Nanobody variants against a Bacillus thioredoxin domain-containing protein

The target is a thioredoxin domain-containing protein from the Bacillus cereus group, possibly a single domain of it.

Target sequence: MKVMKFYQTPCTPCNMLVDTMSRLGVTADEEYNVKEEKGMEMAGEFGVVKTPVLILLDDTGAEVQRYQGVGQSKVTEIFTKRGLL

Starting nanobody, numbered sequentially along the chain: QVQLVESGGGLVQPGGSLRLSCVDSRSISGEKLDNWYRQAPGKERELVAALFSDDDAGYADSVKGRFTISRDNAKNTVYLQMRDLKPEDTAVYYCNLVIAGRRRGGPWGQGTQVTVSS

All structures and binding outcomes here are computed predictions, not measurements.

D56T+A100P is predicted to strengthen binding. In CDR2, the binder's Asp56 forms a salt bridge with target Lys35. Threonine gives that up but still rests against the lysine, and adds packing and a hydrogen bond to target Gln8. In CDR3, Pro100 lies on target Val49 as the alanine did, and its ring may stiffen the loop. Either change could be responsible, and the pair becomes the current lead.

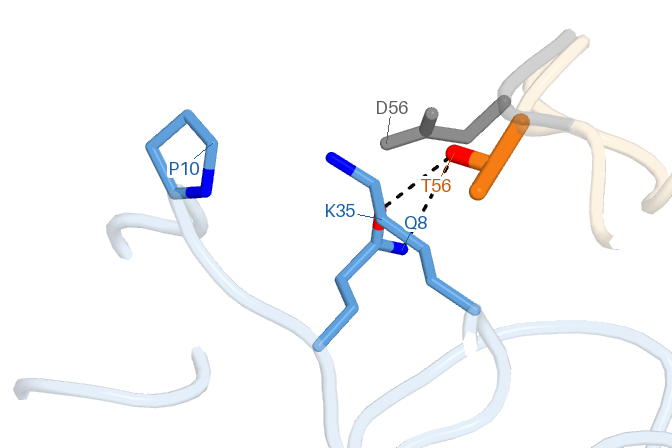
D56T beside target Gln8, Pro10 and Lys35, with the old side chain gray, the new one orange and target residues blue. Dashes in these pictures mark polar contacts in a single prediction; the discussion ignores those that don't recur across predictions.

With R102Q in CDR3, the binder's predicted grip stays about as it was. Arginine only grazes target Gly44 and Gly47, and glutamine does much the same while also brushing target Phe46. The positive charge seems to contribute little, and the change is not kept.

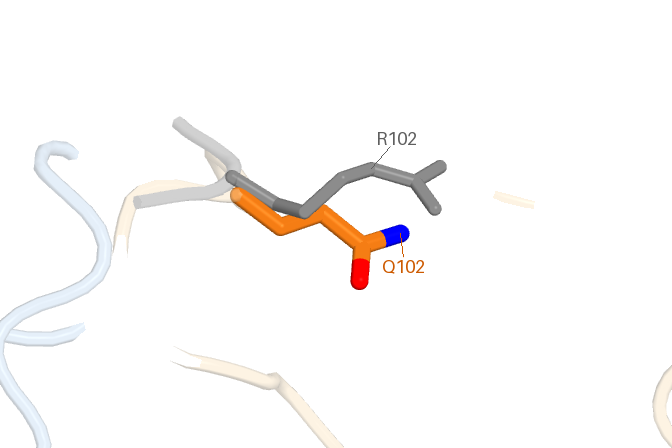
R102Q, with no target residue close enough to be drawn.

A variant carrying E31F+G101Y is expected to bind less strongly than the current lead. In CDR1, Glu31 packs against target Lys50 and pairs with its charge, whereas phenylalanine merely skims target Val49. The binder's Tyr101 preserves the backbone hydrogen bond to target Gly47 and adds packing on target Arg66. The lost salt bridge is the likelier cause, though the tyrosine may share the blame. Both changes are dropped.

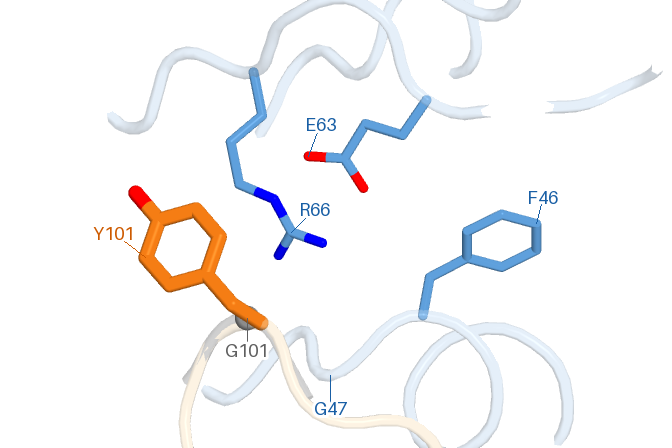
G101Y with target Phe46, Gly47, Glu63 and Arg66.

According to the prediction, E31K+T56N makes the binder worse at holding the target. Lysine at binder position 31 cannot pair with the like-charged target Lys50 and is left grazing target Val49. The binder's Asn56 still hydrogen bonds to target Gln8 but no longer packs on target Lys35. Binder Leu33 picks up target Ala43, apparently too little to compensate, and the lead stands.

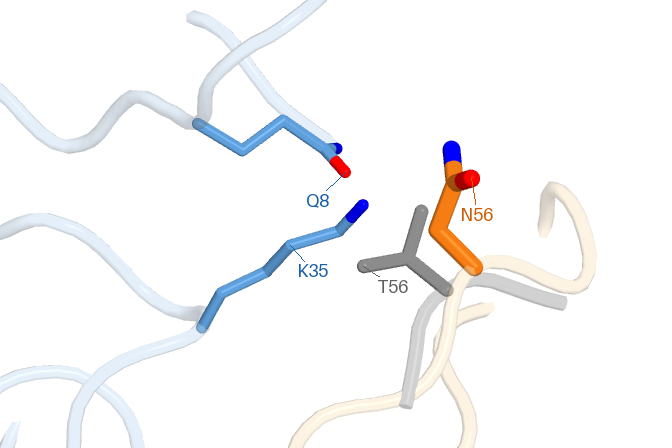
T56N with target Gln8 and Lys35.

Setting L33D+S53I against the current lead, the predicted advantage goes to the lead. Aspartate at CDR1 position 33 still touches target Val49, but puts a charge against a hydrophobic side chain that leucine suits. In CDR2, Ser53 hydrogen bonds to the backbone of that valine through both its hydroxyl and its own backbone. Isoleucine packs on target Val49 and Lys50 but makes neither bond. The binder's Phe52 also shifts from target Ala43 and Val49 toward Lys35 and Met40, and its Asp54 lets go of target Gln8, so the pair seems to unseat CDR2.

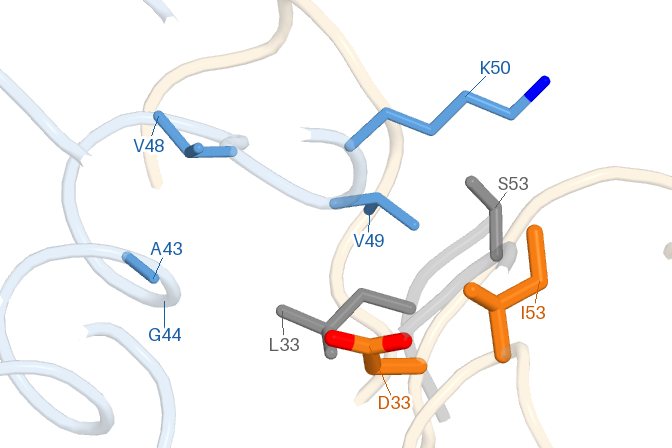
L33D+S53I with target Ala43, Gly44, Val48, Val49 and Lys50.

If Y59A is introduced, the forecast for binding is essentially no change. This CDR2 tyrosine only skirts target Lys35, Glu37 and Met40, and alanine retains a faint touch on the methionine. The ring looks dispensable, but removing it gains nothing, so Tyr59 stays.

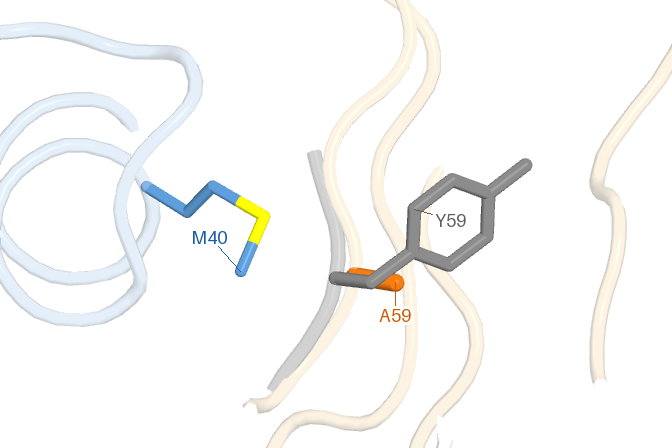
Y59A near target Met40.

The predicted effect of G58A+R104G is to strengthen binding. The binder's Gly58 in CDR2 has little contact with the target, while the methyl of alanine packs against target Lys35 and Met40. In CDR3, Arg104 gives up a salt bridge with target Glu45, and the glycine makes a backbone hydrogen bond to target Gly44. Binder Glu31 also gains a hydrogen bond to target Gln68. A snugger CDR2 or a more pliable CDR3 could explain the gain, and both changes enter the lead.

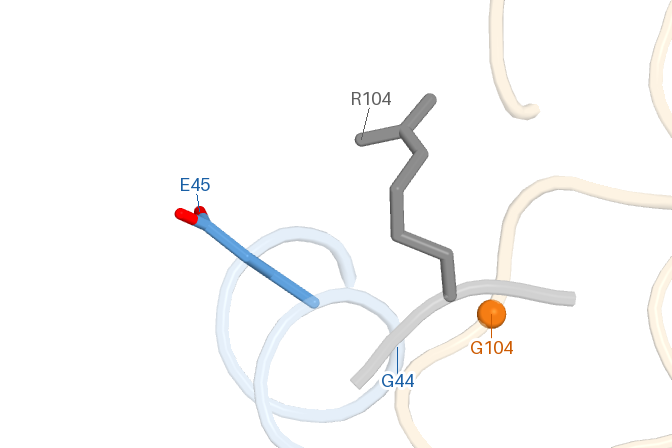
R104G with target Gly44 and Glu45.

Altering CDR1 by K32Y leaves the modelled grip much as it was. Lysine and tyrosine alike make only glancing contact with target Val49, so the aromatic ring finds little to pack against. The lead keeps Lys32.

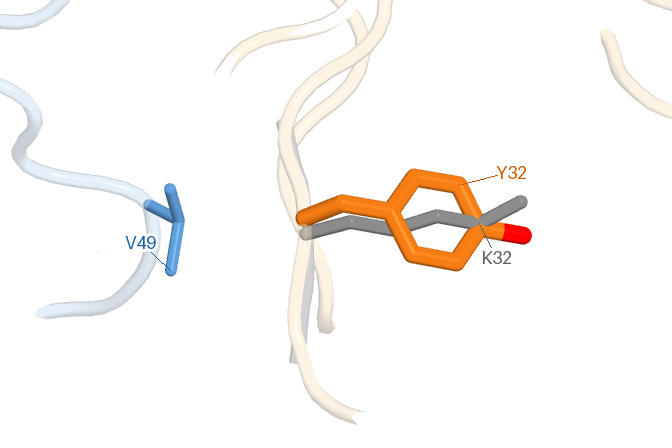
K32Y near target Val49.

With E31K+G104D, the binder is expected to bind less strongly. Reversing the charge at binder position 31 removes both the salt bridge to target Lys50 and the hydrogen bond to target Gln68. The binder's Asp104 loses the backbone bond to target Gly44 and finds no stable partner. Neither change is kept.

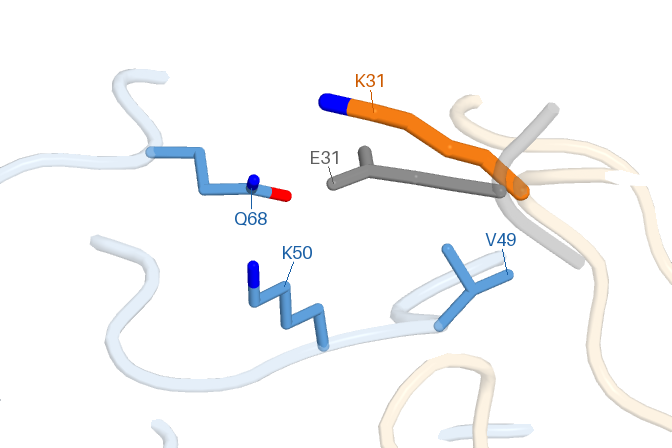
E31K with target Val49, Lys50 and Gln68.

By the prediction, E31D+G104E makes the binder no better or worse at holding the target. The binder's Asp31 misses target Gln68 but preserves the salt bridge to target Lys50, while its Glu104, like the aspartate before it, has no lasting contact. Both this variant and the previous one put an acid at 104, so their difference points to the negative charge at 31 as what matters. The lead is unchanged.

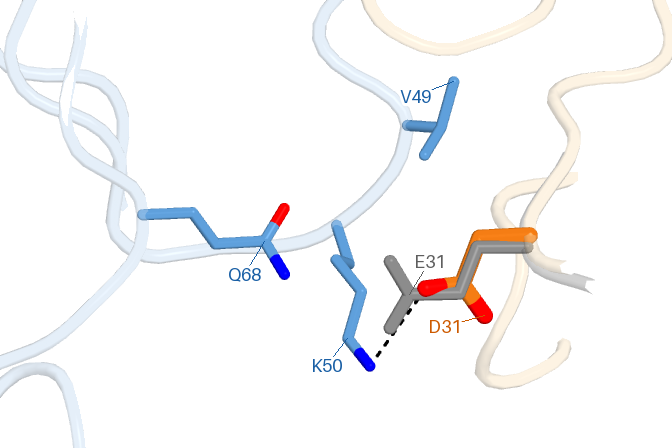
E31D with target Val49, Lys50 and Gln68.

Between I99L+R102Q and the current lead, the predicted advantage goes to the variant. Leucine at CDR3 position 99 brushes target Gly47 and Val49 as lightly as isoleucine did. The binder's Gln102 now makes a backbone hydrogen bond to target Gly47, and its Arg103 bonds to the backbone of target Glu45, although its Val98 eases off Gly47. R102Q alone made no difference on an earlier lead, so the gain may depend on its neighbours, perhaps through a resettling of the loop. Both changes are carried forward.

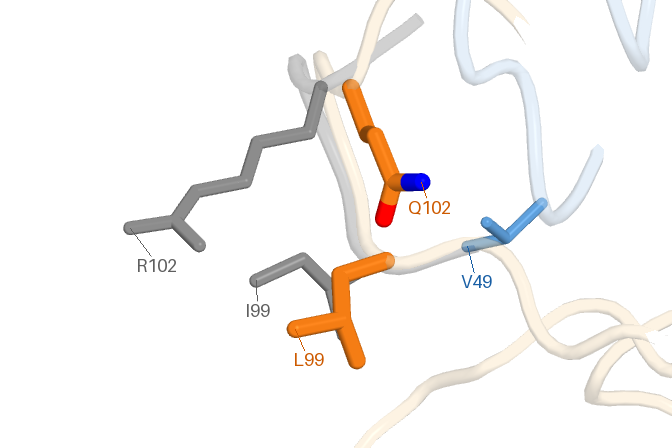
I99L+R102Q near target Val49.

For Y59M, the computed verdict on binding is about even. Methionine, like tyrosine, scarcely reaches target Met40, and the binder's Ala50 loses its packing on that residue. As with alanine, position 59 appears peripheral, and the tyrosine remains.

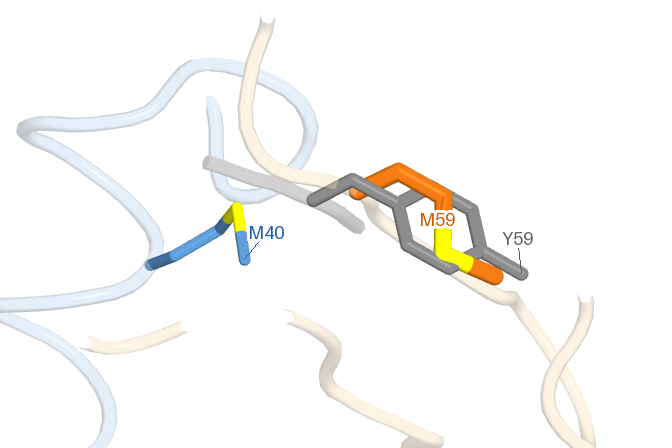
Y59M near target Met40.

What V98I is predicted to do to binding is strengthen it. This CDR3 valine hovers near target Gly44, Gly47 and Val49, whereas isoleucine, one carbon larger, packs on Gly44. A glycine leaves the surface of the target helix exposed, and the extra carbon plausibly fills that space. The backbone bond from binder Gly104 to target Gly44, absent in the preceding lead, also returns. This single change earns the credit and joins the lead.

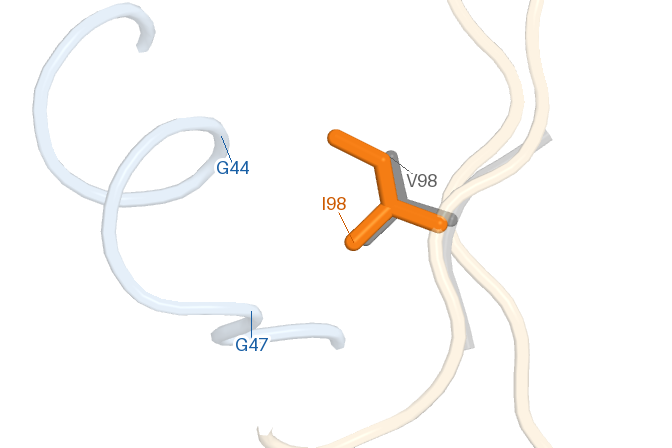
V98I with target Gly44 and Gly47.

When CDR3 is altered by R103Y, the predicted grip holds about steady. Arginine packs on target Phe46 and hydrogen bonds to the backbone of target Glu45. Tyrosine keeps the Phe46 contact but packs on and bonds to target Glu63 instead. It looks like an even trade, and Arg103 stays.

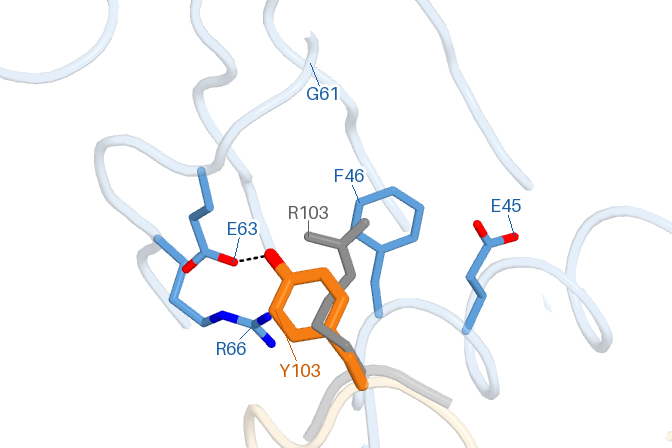
R103Y with target Glu45, Phe46, Gly61, Glu63 and Arg66.

A binder carrying K32Y+D34R should, in the model, bind about as strongly as the lead. Its Tyr32 again only skims target Val49, and neither aspartate nor arginine at CDR1 position 34 engages the target consistently. The binder's Ile98 loses its packing on target Gly44 without evident cost, so that contact alone may not explain the benefit of isoleucine. The pair is set aside.

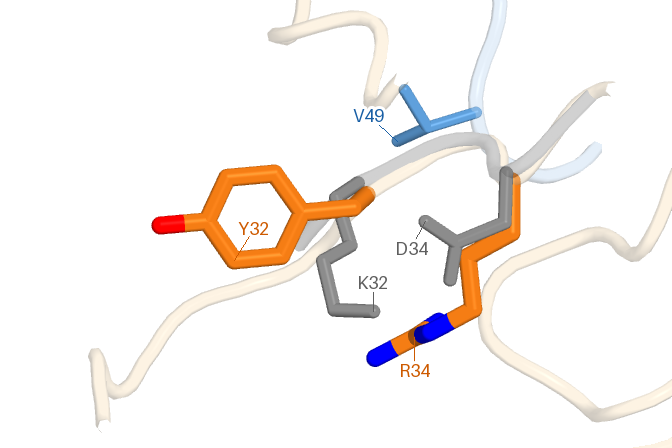
K32Y+D34R near target Val49.

According to the prediction, A58Y+P100Y makes the binder far worse at holding the target. Both tyrosines keep the old contacts and reach further, Tyr58 to target Glu37 and Tyr100 to target Arg66 and Gln68. Yet binder Asp54 loses its hydrogen bond to target Gln8, Thr56 its packing on target Lys35, and framework Asp61 its backbone bond to target Glu37. Despite some new contacts with target Met40 and Lys35, one or both rings probably force the binder out of its fit.

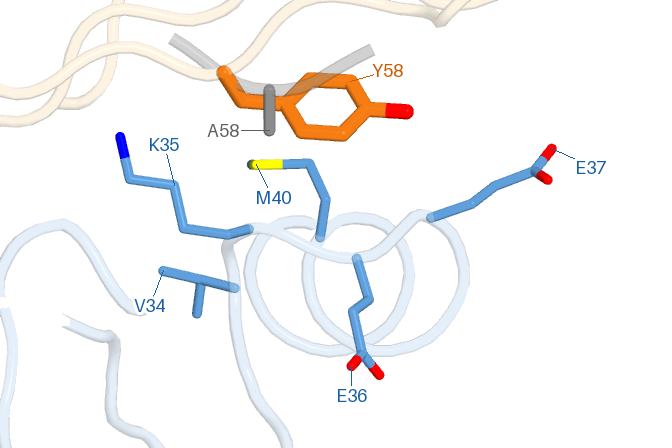
A58Y with target Val34, Lys35, Glu36, Glu37 and Met40.

The best design is therefore the lead carrying D56T+G58A+V98I+I99L+A100P+R102Q+R104G. It is predicted to bind far better than the starting nanobody, with a confidently modelled interface.

Final sequence: QVQLVESGGGLVQPGGSLRLSCVDSRSISGEKLDNWYRQAPGKERELVAALFSDDTAAYADSVKGRFTISRDNAKNTVYLQMRDLKPEDTAVYYCNLILPGQRGGGPWGQGTQVTVSS

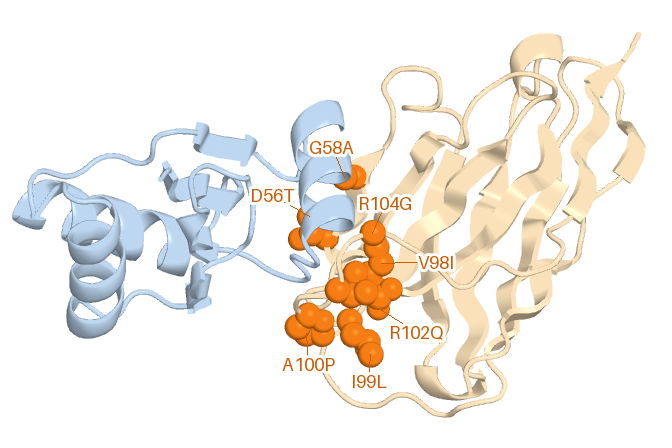
The final complex, with the target pale blue, the binder pale orange and side chains that differ from the start as orange spheres.

The predictions favor a binder that follows the target's backbone from Gly44 to Val49, bonding to it through Ser53 and CDR3 residues 101 to 104. Hydrophobic side chains surround these bonds, with binder Leu33, Phe52 and Pro100 on target Val49, Ile98 on target Gly44, and framework Leu47 and CDR2 Ala50 on target Met40, although Phe52, Leu47 and Ala50 were never varied. Binder position 31 calls for an acid, glutamate or aspartate, facing target Lys50. Near target Gln8 and Lys35, the favored arrangement is threonine at binder position 56 and a small alanine at 58.

Binder positions 32, 34 and 59 offer little with the residues tried, and 103 accepts arginine or tyrosine. The predictions argue against losing the acid at 31, against a charge at 33 together with loss of the hydroxyl at 53, and above all against bulky rings at 58 and 100 together.